Nanobody mutants against a stress-response A/B barrel protein

The target was a stress-response A/B barrel domain-containing protein from Chloroflexota, and the sequence used may be a single domain of it: MIRHIFLGKARAEATPEQLEELCAAWRSLVGQVPGLRSLVAGRNISPRDQQYTVALVADLDDMEAWERYMQHPAHVAISQRLTSKLIQSDGRAMVQLVMEGQ

The site was a mostly helical surface, formed by target residues in the stretches Gln18 to Gln32 and Pro73 to Leu86. The binder was a nanobody, which started as this sequence: EVQLVESGGGLVQPGGSLRLSCAASGRTSGLLLMAWYRQAPGKGRELVAGIFLSFDTDYADSVKGRFTISRDNAKNTLYLQMNSLRPEDTAVYYCAAERNLIDVNNIFAEEKMSYWGQGTLVTVSS

The two are predicted to dock like this:
């Protein structure tokens, strides 16, 4: 199993409500993307560090499922229309982790 | 199942305003896309305005600056504020909705919308 983690820094004009709607759109990908097992997304509530203001954690079957996720039309539409509008292009980070016990 | 019901149509003079409403009922969670289409007599149905979630909007060129689409997720209601109405805005206006994002280049493609209302007539005439 692969755990995909994304962190994003919101643009100044993005509102908390818009960021919550972005998170809801990310969550809606579960059931649309084959091999996407779960997706958790939310706004950063840390009182200590706001370098990133939103995050998602997605669990995928394998790296092939991760490639399907990244190229899936629904994911691409969210990225092109919502993420690009709300999240700084230079304020993004991501990693993929191998998870034991699959 | 989702049901969409439009209201607010009627007769208005050129330069006037109307506000259309579309009430969504049934299994309304997860409706990512909502839109207004219109069909004038003898013409095909065309996109007027679309909204992705509650804030990402598209407009037909012929209505930009005059019409405003908005959505109230708490009330499950889509709106179209129509200002500076012209006789060529005369049409039956349809509300449509969709859960899935299938075509990244035209997310409001008419053939991709799964749910439709019956329409409300707007007549702009002296």
């Amino acid at each position: 199993m692969i755990r995909h983690i994304f962190l994003g820094k919101a643009r100044a004009e993005a509102t908390p409500e818009q960021l919550e709607e972005l998170c809801a759109a990310w969550r809606s990908l579960v059931g649309q993307v084959p091999g996407l097992r779960s997706l958790v997304a939310g706004r950063n509530i840390s009182p200590r560090d706001q370098q990133y203001t939103v995050a998602l954690v997605a669990d995928l079957d394998d790296m092939e499922a991760w490639e399907r996720y990244m190229q899936h039309p629904a994911h691409v539409a969210i990225s092109q229309r919502l993420t690009s509008k709300l999240i700084q292009s230079d304020g993004r980070a991501m990693v993929q982790l191998v998870m034991e016990g699959q | 199942e989702v049901q969409l019901v439009e209201s607010g149509g009627g007769l208005v003079q050129p330069g006037g305003s109307l506000r259309l409403s579309c009430a969504a009922s049934g299994r309304t969670s997860g409706l990512l896309l909502m839109a207004w289409y219109r069909q004038a007599p003898g013409k095909g149905r065309e996109l007027v305005a679309g909204i992705f979630l509650s804030f990402d909007t598209d407009y037909a060129d012929s209505v930009k600056g005059r019409f405003t689409i908005s959505r109230d997720n708490a009330k499950n209601t889509l709106y179209l504020q129509m200002n500076s109405l012209r006789p060529e805005d005369t049409a039956v206006y349809y509300c449509a909705a969709e859960r899935n994002l299938i075509d990244v280049n035209n997310i409001f493609a008419e053939e991709k919308m799964s749910y439709w209302g019956q329409g409300t007539l707007v007549t702009v005439s002296s």

Residues were numbered sequentially along each chain, without an antibody numbering scheme. All structures and outcomes were computed, and none was confirmed by experiment. Each mutant was compared with the parent sequence, meaning the best design up to that point.

The first mutant had asparagine in place of Leu32 in CDR1, lysine in place of Phe55 in CDR2 and tyrosine in place of Ile107 in CDR3. Predicted binding was weaker, and the mutations were dropped. Neither the parent sequence nor the mutant could be placed reliably on the target, so there were no contacts to explain the difference.

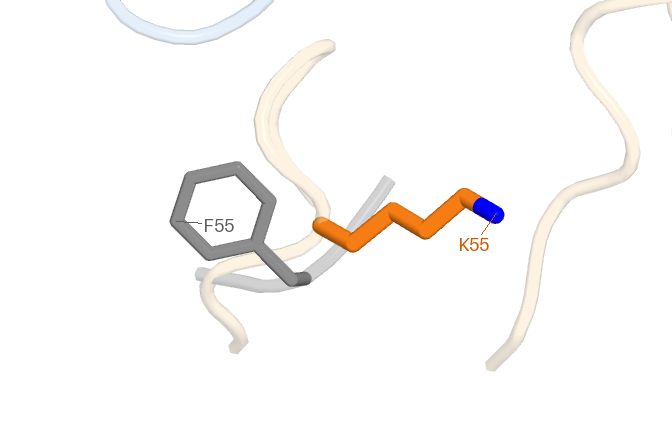
Lysine in place of binder Phe55, overlaid with the old side chain gray and the new one orange; target residues, blue in the close-ups, were too distant to draw here. The close-ups each come from a single predicted structure, whose polar contacts are dashed; the description keeps to bonds found in a majority of the models.

Tyrosine in place of Leu32 in CDR1, together with tyrosine in place of Asn100 and tryptophan in place of Ile107 in CDR3, was expected to reduce affinity. Large aromatic side chains can bury a lot of surface, but the nanobody's position remained uncertain with them, and the loss could not be assigned to any one. The parent sequence stayed as it was.

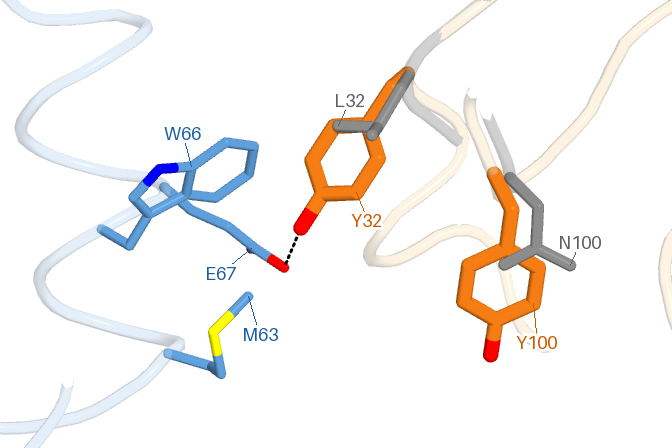
Tyrosines in place of binder Leu32 and Asn100, in an overlay with target Met63, Trp66 and Glu67.

With alanine in place of Ser54 in CDR2, the nanobody was less likely to bind, by the model. The mutation removed only a hydroxyl, which suggested that this group was useful, although neither structure was certain enough to show a partner for it. Serine was retained.

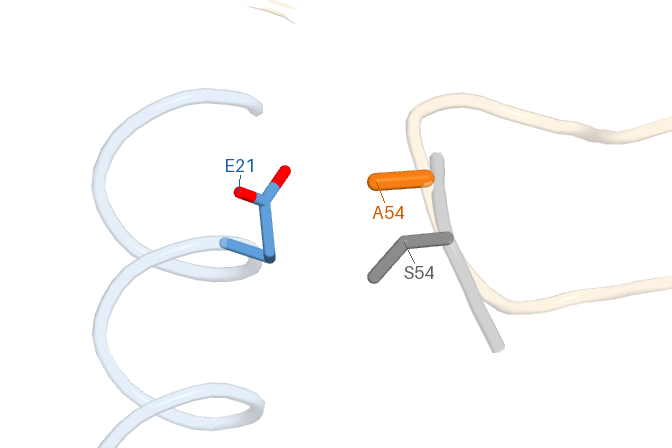
Alanine in place of binder Ser54, with target Glu21.

Proline in place of Val104 in CDR3 was expected to enhance affinity greatly. The nanobody now took up a well-defined position, with Pro104 lying against target Pro73, Val76 and Ala77. These small nonpolar residues suit a compact hydrocarbon ring. Proline also restricts the backbone, so it may have held CDR3 in a shape that fitted the helix. This mutant became the parent sequence.

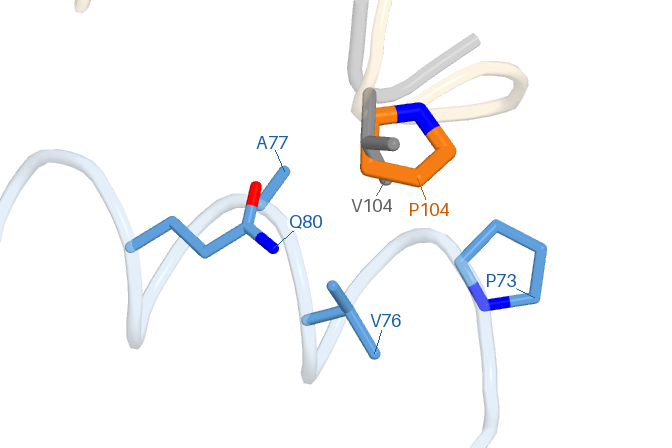
Proline in place of binder Val104, with target Pro73, Val76, Ala77 and Gln80.

Tyrosine in place of Phe52 in CDR2 was predicted to be severely damaging. Phe52 had rested on target Ile78, Arg81 and Leu82, a largely nonpolar surface if the hydrocarbon stem of the arginine is included. With tyrosine, the model no longer settled on a binding position. The added hydroxyl probably lacked either room or a good hydrogen-bond partner there, and phenylalanine stayed.

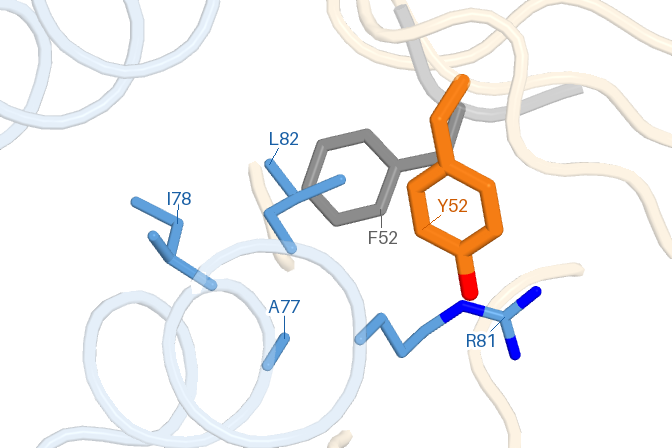
Tyrosine in place of binder Phe52, in an overlay with target Ala77, Ile78, Arg81 and Leu82.

The next mutant combined asparagine in place of Ser54 and threonine in place of Phe55, both in CDR2, with valine in place of Ile102 in CDR3. It was expected to be a much weaker binder and was set aside. In the parent sequence, Ser54 had hydrogen-bonded to target Glu21 through both backbone and side chain. Phe55 had covered target Gln18, Glu21, Leu82, Lys85 and Leu86, whereas Ile102 had only grazed target Pro73. The mutant could not be placed with confidence. The CDR2 mutations disturbed more of the interface and seemed the likelier cause, but neither was tested alone.

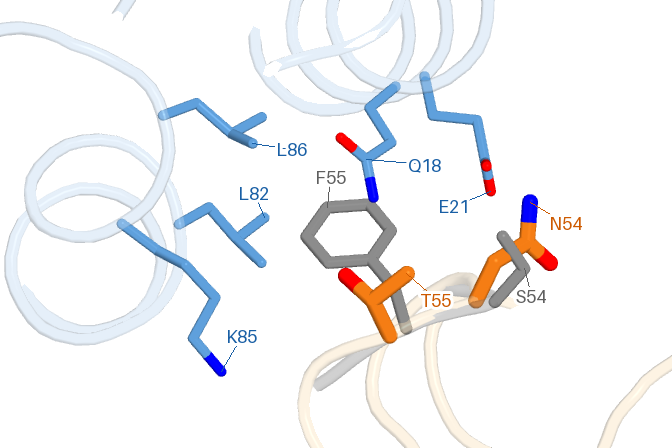
Threonine in place of binder Phe55 and asparagine in place of Ser54, in an overlay with target Gln18, Glu21, Leu82, Lys85 and Leu86.

With isoleucine in place of Phe55 in CDR2, predicted binding was stronger. Ile55 kept only target Gln18 and Leu82 from the ring's contacts. Elsewhere, binder Leu53 and Asp56 came away from target Leu82, and binder Leu101 lost a backbone hydrogen bond to target Ala74. The contacts therefore did not explain the gain. A smaller side chain that was still hydrophobic may simply have fitted more comfortably between the helices. Ile55 was carried forward alongside Pro104.

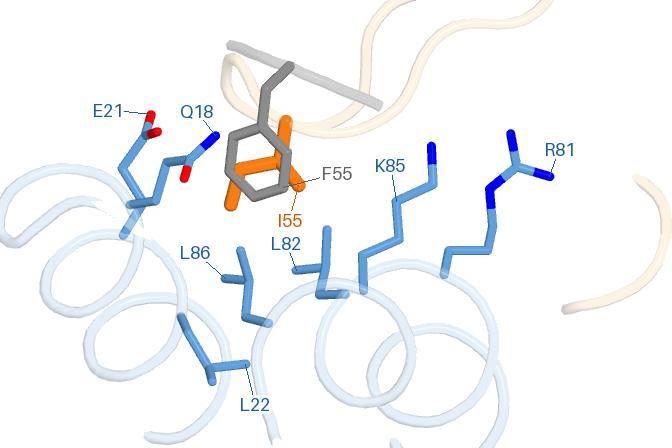
Isoleucine in place of binder Phe55, with target residues including Gln18, Glu21, Leu82 and Lys85.

Glutamine in place of Asp56 in CDR2 was expected to reduce affinity sharply. The aspartate had lain against target Arg81 and formed salt bridges with it and with target Lys85. Glutamine still touched Arg81 and hydrogen-bonded to it, but made no salt bridge. Binder Ile55 gained contact with target Glu21 and a backbone hydrogen bond to Lys85, and binder Leu101 recovered its bond to target Ala74, yet these did not compensate. Either the lost charge or the longer side chain could have been responsible. The mutation was not kept.

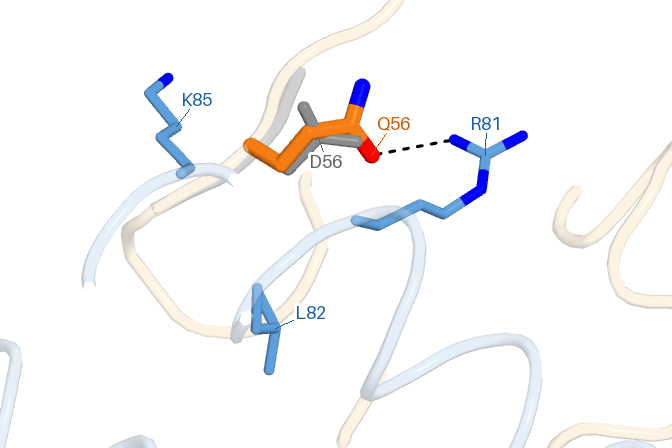
Glutamine in place of binder Asp56, with target Arg81, Leu82 and Lys85.

Arginine in place of Phe108 in CDR3 made the nanobody far less likely to bind, by the model. Neither side chain touched the target consistently, but other binder residues lost their partners: Phe52 left target Ile78, Pro104 left target Pro73, and Ile107 left target Arg81. Phe108 may have supported the loop from within the nanobody, a role that a flexible, charged side chain would fill poorly. It remained in the parent sequence.

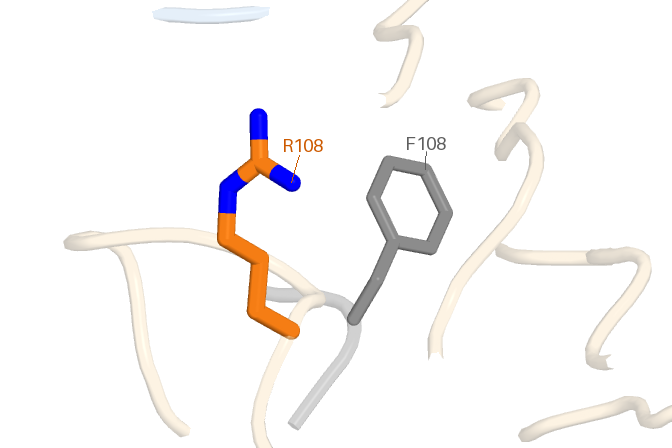
Arginine in place of binder Phe108, in an overlay with no target residue near enough to draw.

Isoleucine in place of Leu101 in CDR3 was predicted to be advantageous. Leucine had sat on target Ala74, Ala77 and Ile78, and isoleucine shifted toward Pro73 while keeping the alanines. Binder Phe52 also reached target Ala77, and binder Ile55 made a backbone hydrogen bond to target Lys85. Alanines leave a shallow nonpolar surface on a helix, and branching closer to the backbone may have seated the loop better on it in this sequence. The mutation joined the parent sequence.

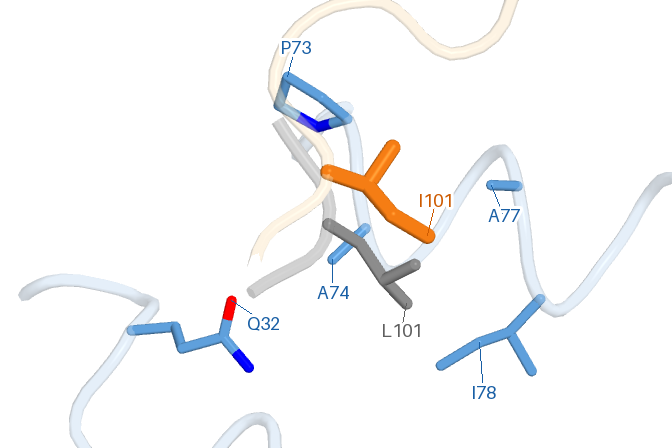
Isoleucine in place of binder Leu101, with target Gln32, Pro73, Ala74, Ala77 and Ile78.

The mutant with leucine in place of Phe52 in CDR2 was expected to be a weaker binder. Leucine held on to target Arg81 and Leu82 but did not reach Ala77 or Ile78. Binder Ile55 lost its hydrogen bond to target Lys85 and a contact with Leu86, while binder Asn100 settled against target Gln32. Hydrophobic character alone apparently could not replace the breadth of the ring, so Phe52 was kept.

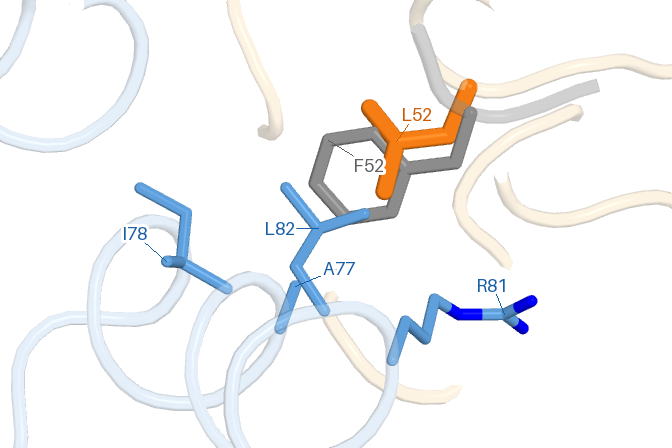
Leucine in place of binder Phe52, with target Ala77, Ile78, Arg81 and Leu82.

Serine in place of Asp56 in CDR2 was then combined with arginine in place of Asn100 and tyrosine in place of Ile102 in CDR3. Predicted binding was stronger, and all three were carried forward. Ser56 gave up the salt bridges but stayed against target Arg81 and hydrogen-bonded to it. Like their predecessors, Arg100 only brushed target Gln32 and Tyr102 only brushed target Pro73. No single mutation could be credited, but a negative charge at binder position 56 was evidently dispensable in this combination.

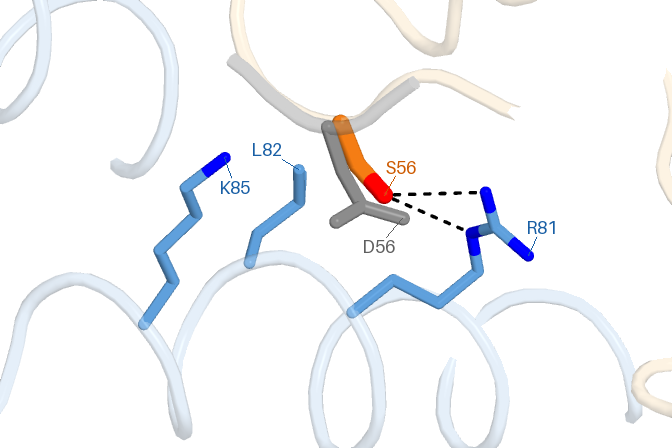
Serine in place of binder Asp56, with target Arg81, Leu82 and Lys85.

Histidine in place of Phe52 in CDR2 was expected to reduce affinity substantially. It kept contact with target Ala77, Arg81 and Leu82 and added a hydrogen bond to Arg81, but lost Ile78. The smaller, polar ring probably paid a price for burial that the new bond did not recover. Both polar rings tried here had fared worse against their parent sequences than leucine had, which pointed to a need for a side chain both broad and nonpolar. Histidine was discarded.

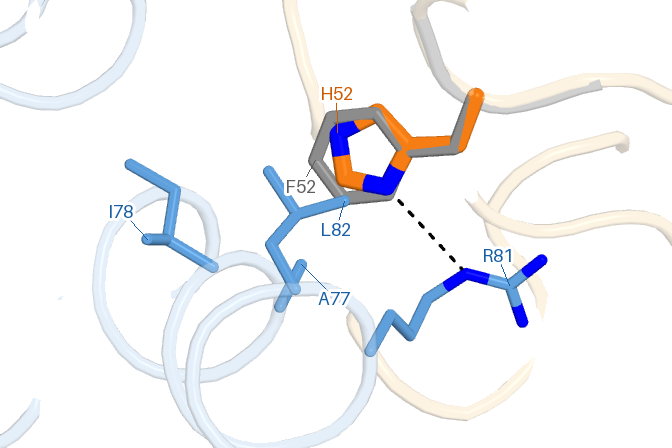
Histidine in place of binder Phe52, with target Ala77, Ile78, Arg81 and Leu82.

With glutamate in place of Ile55 in CDR2, the mutant was much less likely to bind, by the model. Ile55 had nestled against target Gln18, Glu21 and Leu82, with its backbone bonded to Lys85, and the mutant had no dependable placement at all. A carboxylate here would probably be repelled by target Glu21 and poorly solvated beside Leu82. Isoleucine stayed.

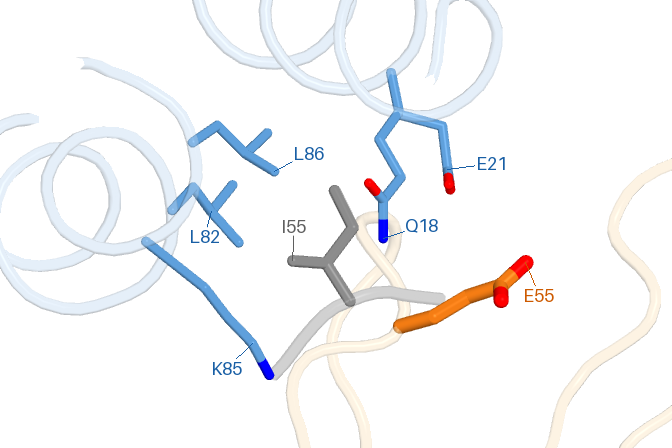
Glutamate in place of binder Ile55, in an overlay with target Gln18, Glu21, Leu82, Lys85 and Leu86.

Leucine in place of Ile101, a return to the original CDR3 residue, was predicted to be tolerated, with about no change. Both side chains lay on target Ala74 and Ala77. Leucine also reached Ile78, while binder Phe52 lost target Ala77, perhaps an even trade. The earlier preference for isoleucine thus seemed to depend on the surrounding sequence, where both neighbours had since changed. The parent sequence kept Ile101.

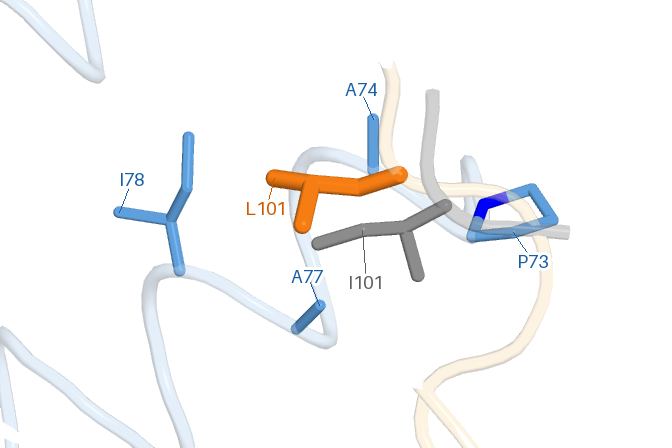
Leucine in place of binder Ile101, with target Pro73, Ala74, Ala77 and Ile78.

Aspartate in place of Ile107 in CDR3 was predicted to be highly damaging. Isoleucine had leaned on target Arg81, and aspartate replaced that packing with a salt bridge. Charged groups must shed water to pair up, and this pair was apparently worth less than nonpolar cover for the arginine. The mutation was dropped.

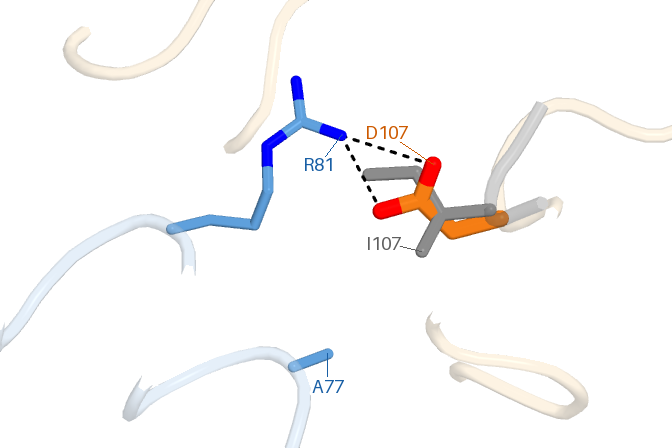
Aspartate in place of binder Ile107, with target Ala77 and Arg81.

For glutamate in place of Ser56 in CDR2, predicted binding was much weaker, and serine was retained. Glutamate touched target Arg81 but made neither serine's hydrogen bond nor the salt bridges seen with aspartate. Since glutamine had also done badly, while aspartate and serine had both served in parent sequences, length seemed to matter more than charge here.

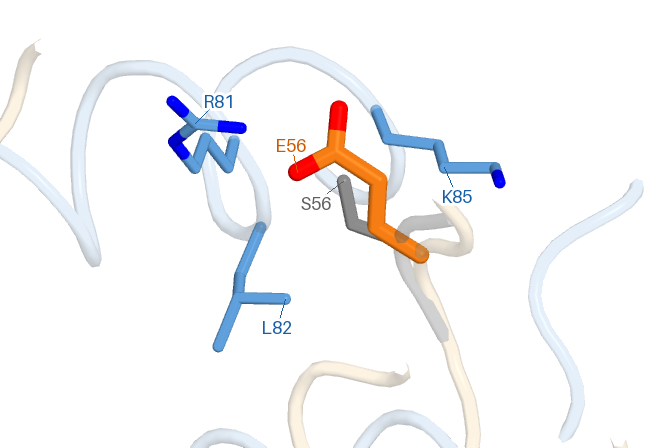
Glutamate in place of binder Ser56, with target Arg81, Leu82 and Lys85.

The best design overall differed from the start by Ile55, Ser56, Arg100, Ile101, Tyr102 and Pro104. It had a confidently modelled interface and was expected to be a far stronger binder than the starting nanobody. Its sequence was: EVQLVESGGGLVQPGGSLRLSCAASGRTSGLLLMAWYRQAPGKGRELVAGIFLSISTDYADSVKGRFTISRDNAKNTLYLQMNSLRPEDTAVYYCAAERRIYDPNNIFAEEKMSYWGQGTLVTVSS

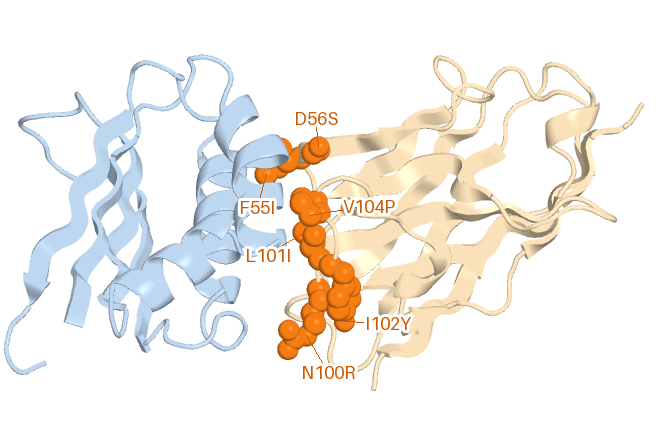
The whole final complex, with the target pale blue, the binder pale orange and the side chains that differ from the start as orange spheres.

Taken together, the predictions favored a binder that covered the target helix around Ala77 with well-fitted nonpolar side chains. In CDR3 this meant proline at 104 against target Pro73, Val76 and Ala77, isoleucine or leucine at 101 over target Ala74 and Ala77, and isoleucine at 107 on target Arg81, with Phe108 as a likely indirect support. In CDR2 it meant phenylalanine at 52 across target Ala77, Ile78, Arg81 and Leu82, and isoleucine at 55 between target Gln18 and Leu82.

Polar contacts bordered this core. Target Glu21 took hydrogen bonds from binder Ser54 and framework Asn73. Target Arg81 paired with a short polar side chain at binder position 56 and formed a salt bridge with binder Asp58, although Asp58 and Asn73 were never varied. The predictions argued against a polar ring or a smaller side chain at binder position 52, a negative charge at 55 or 107, a long side chain at 56 and arginine at 108. At positions 52 and 107, they favored keeping nonpolar packing over exchanging it for a new hydrogen bond or salt bridge.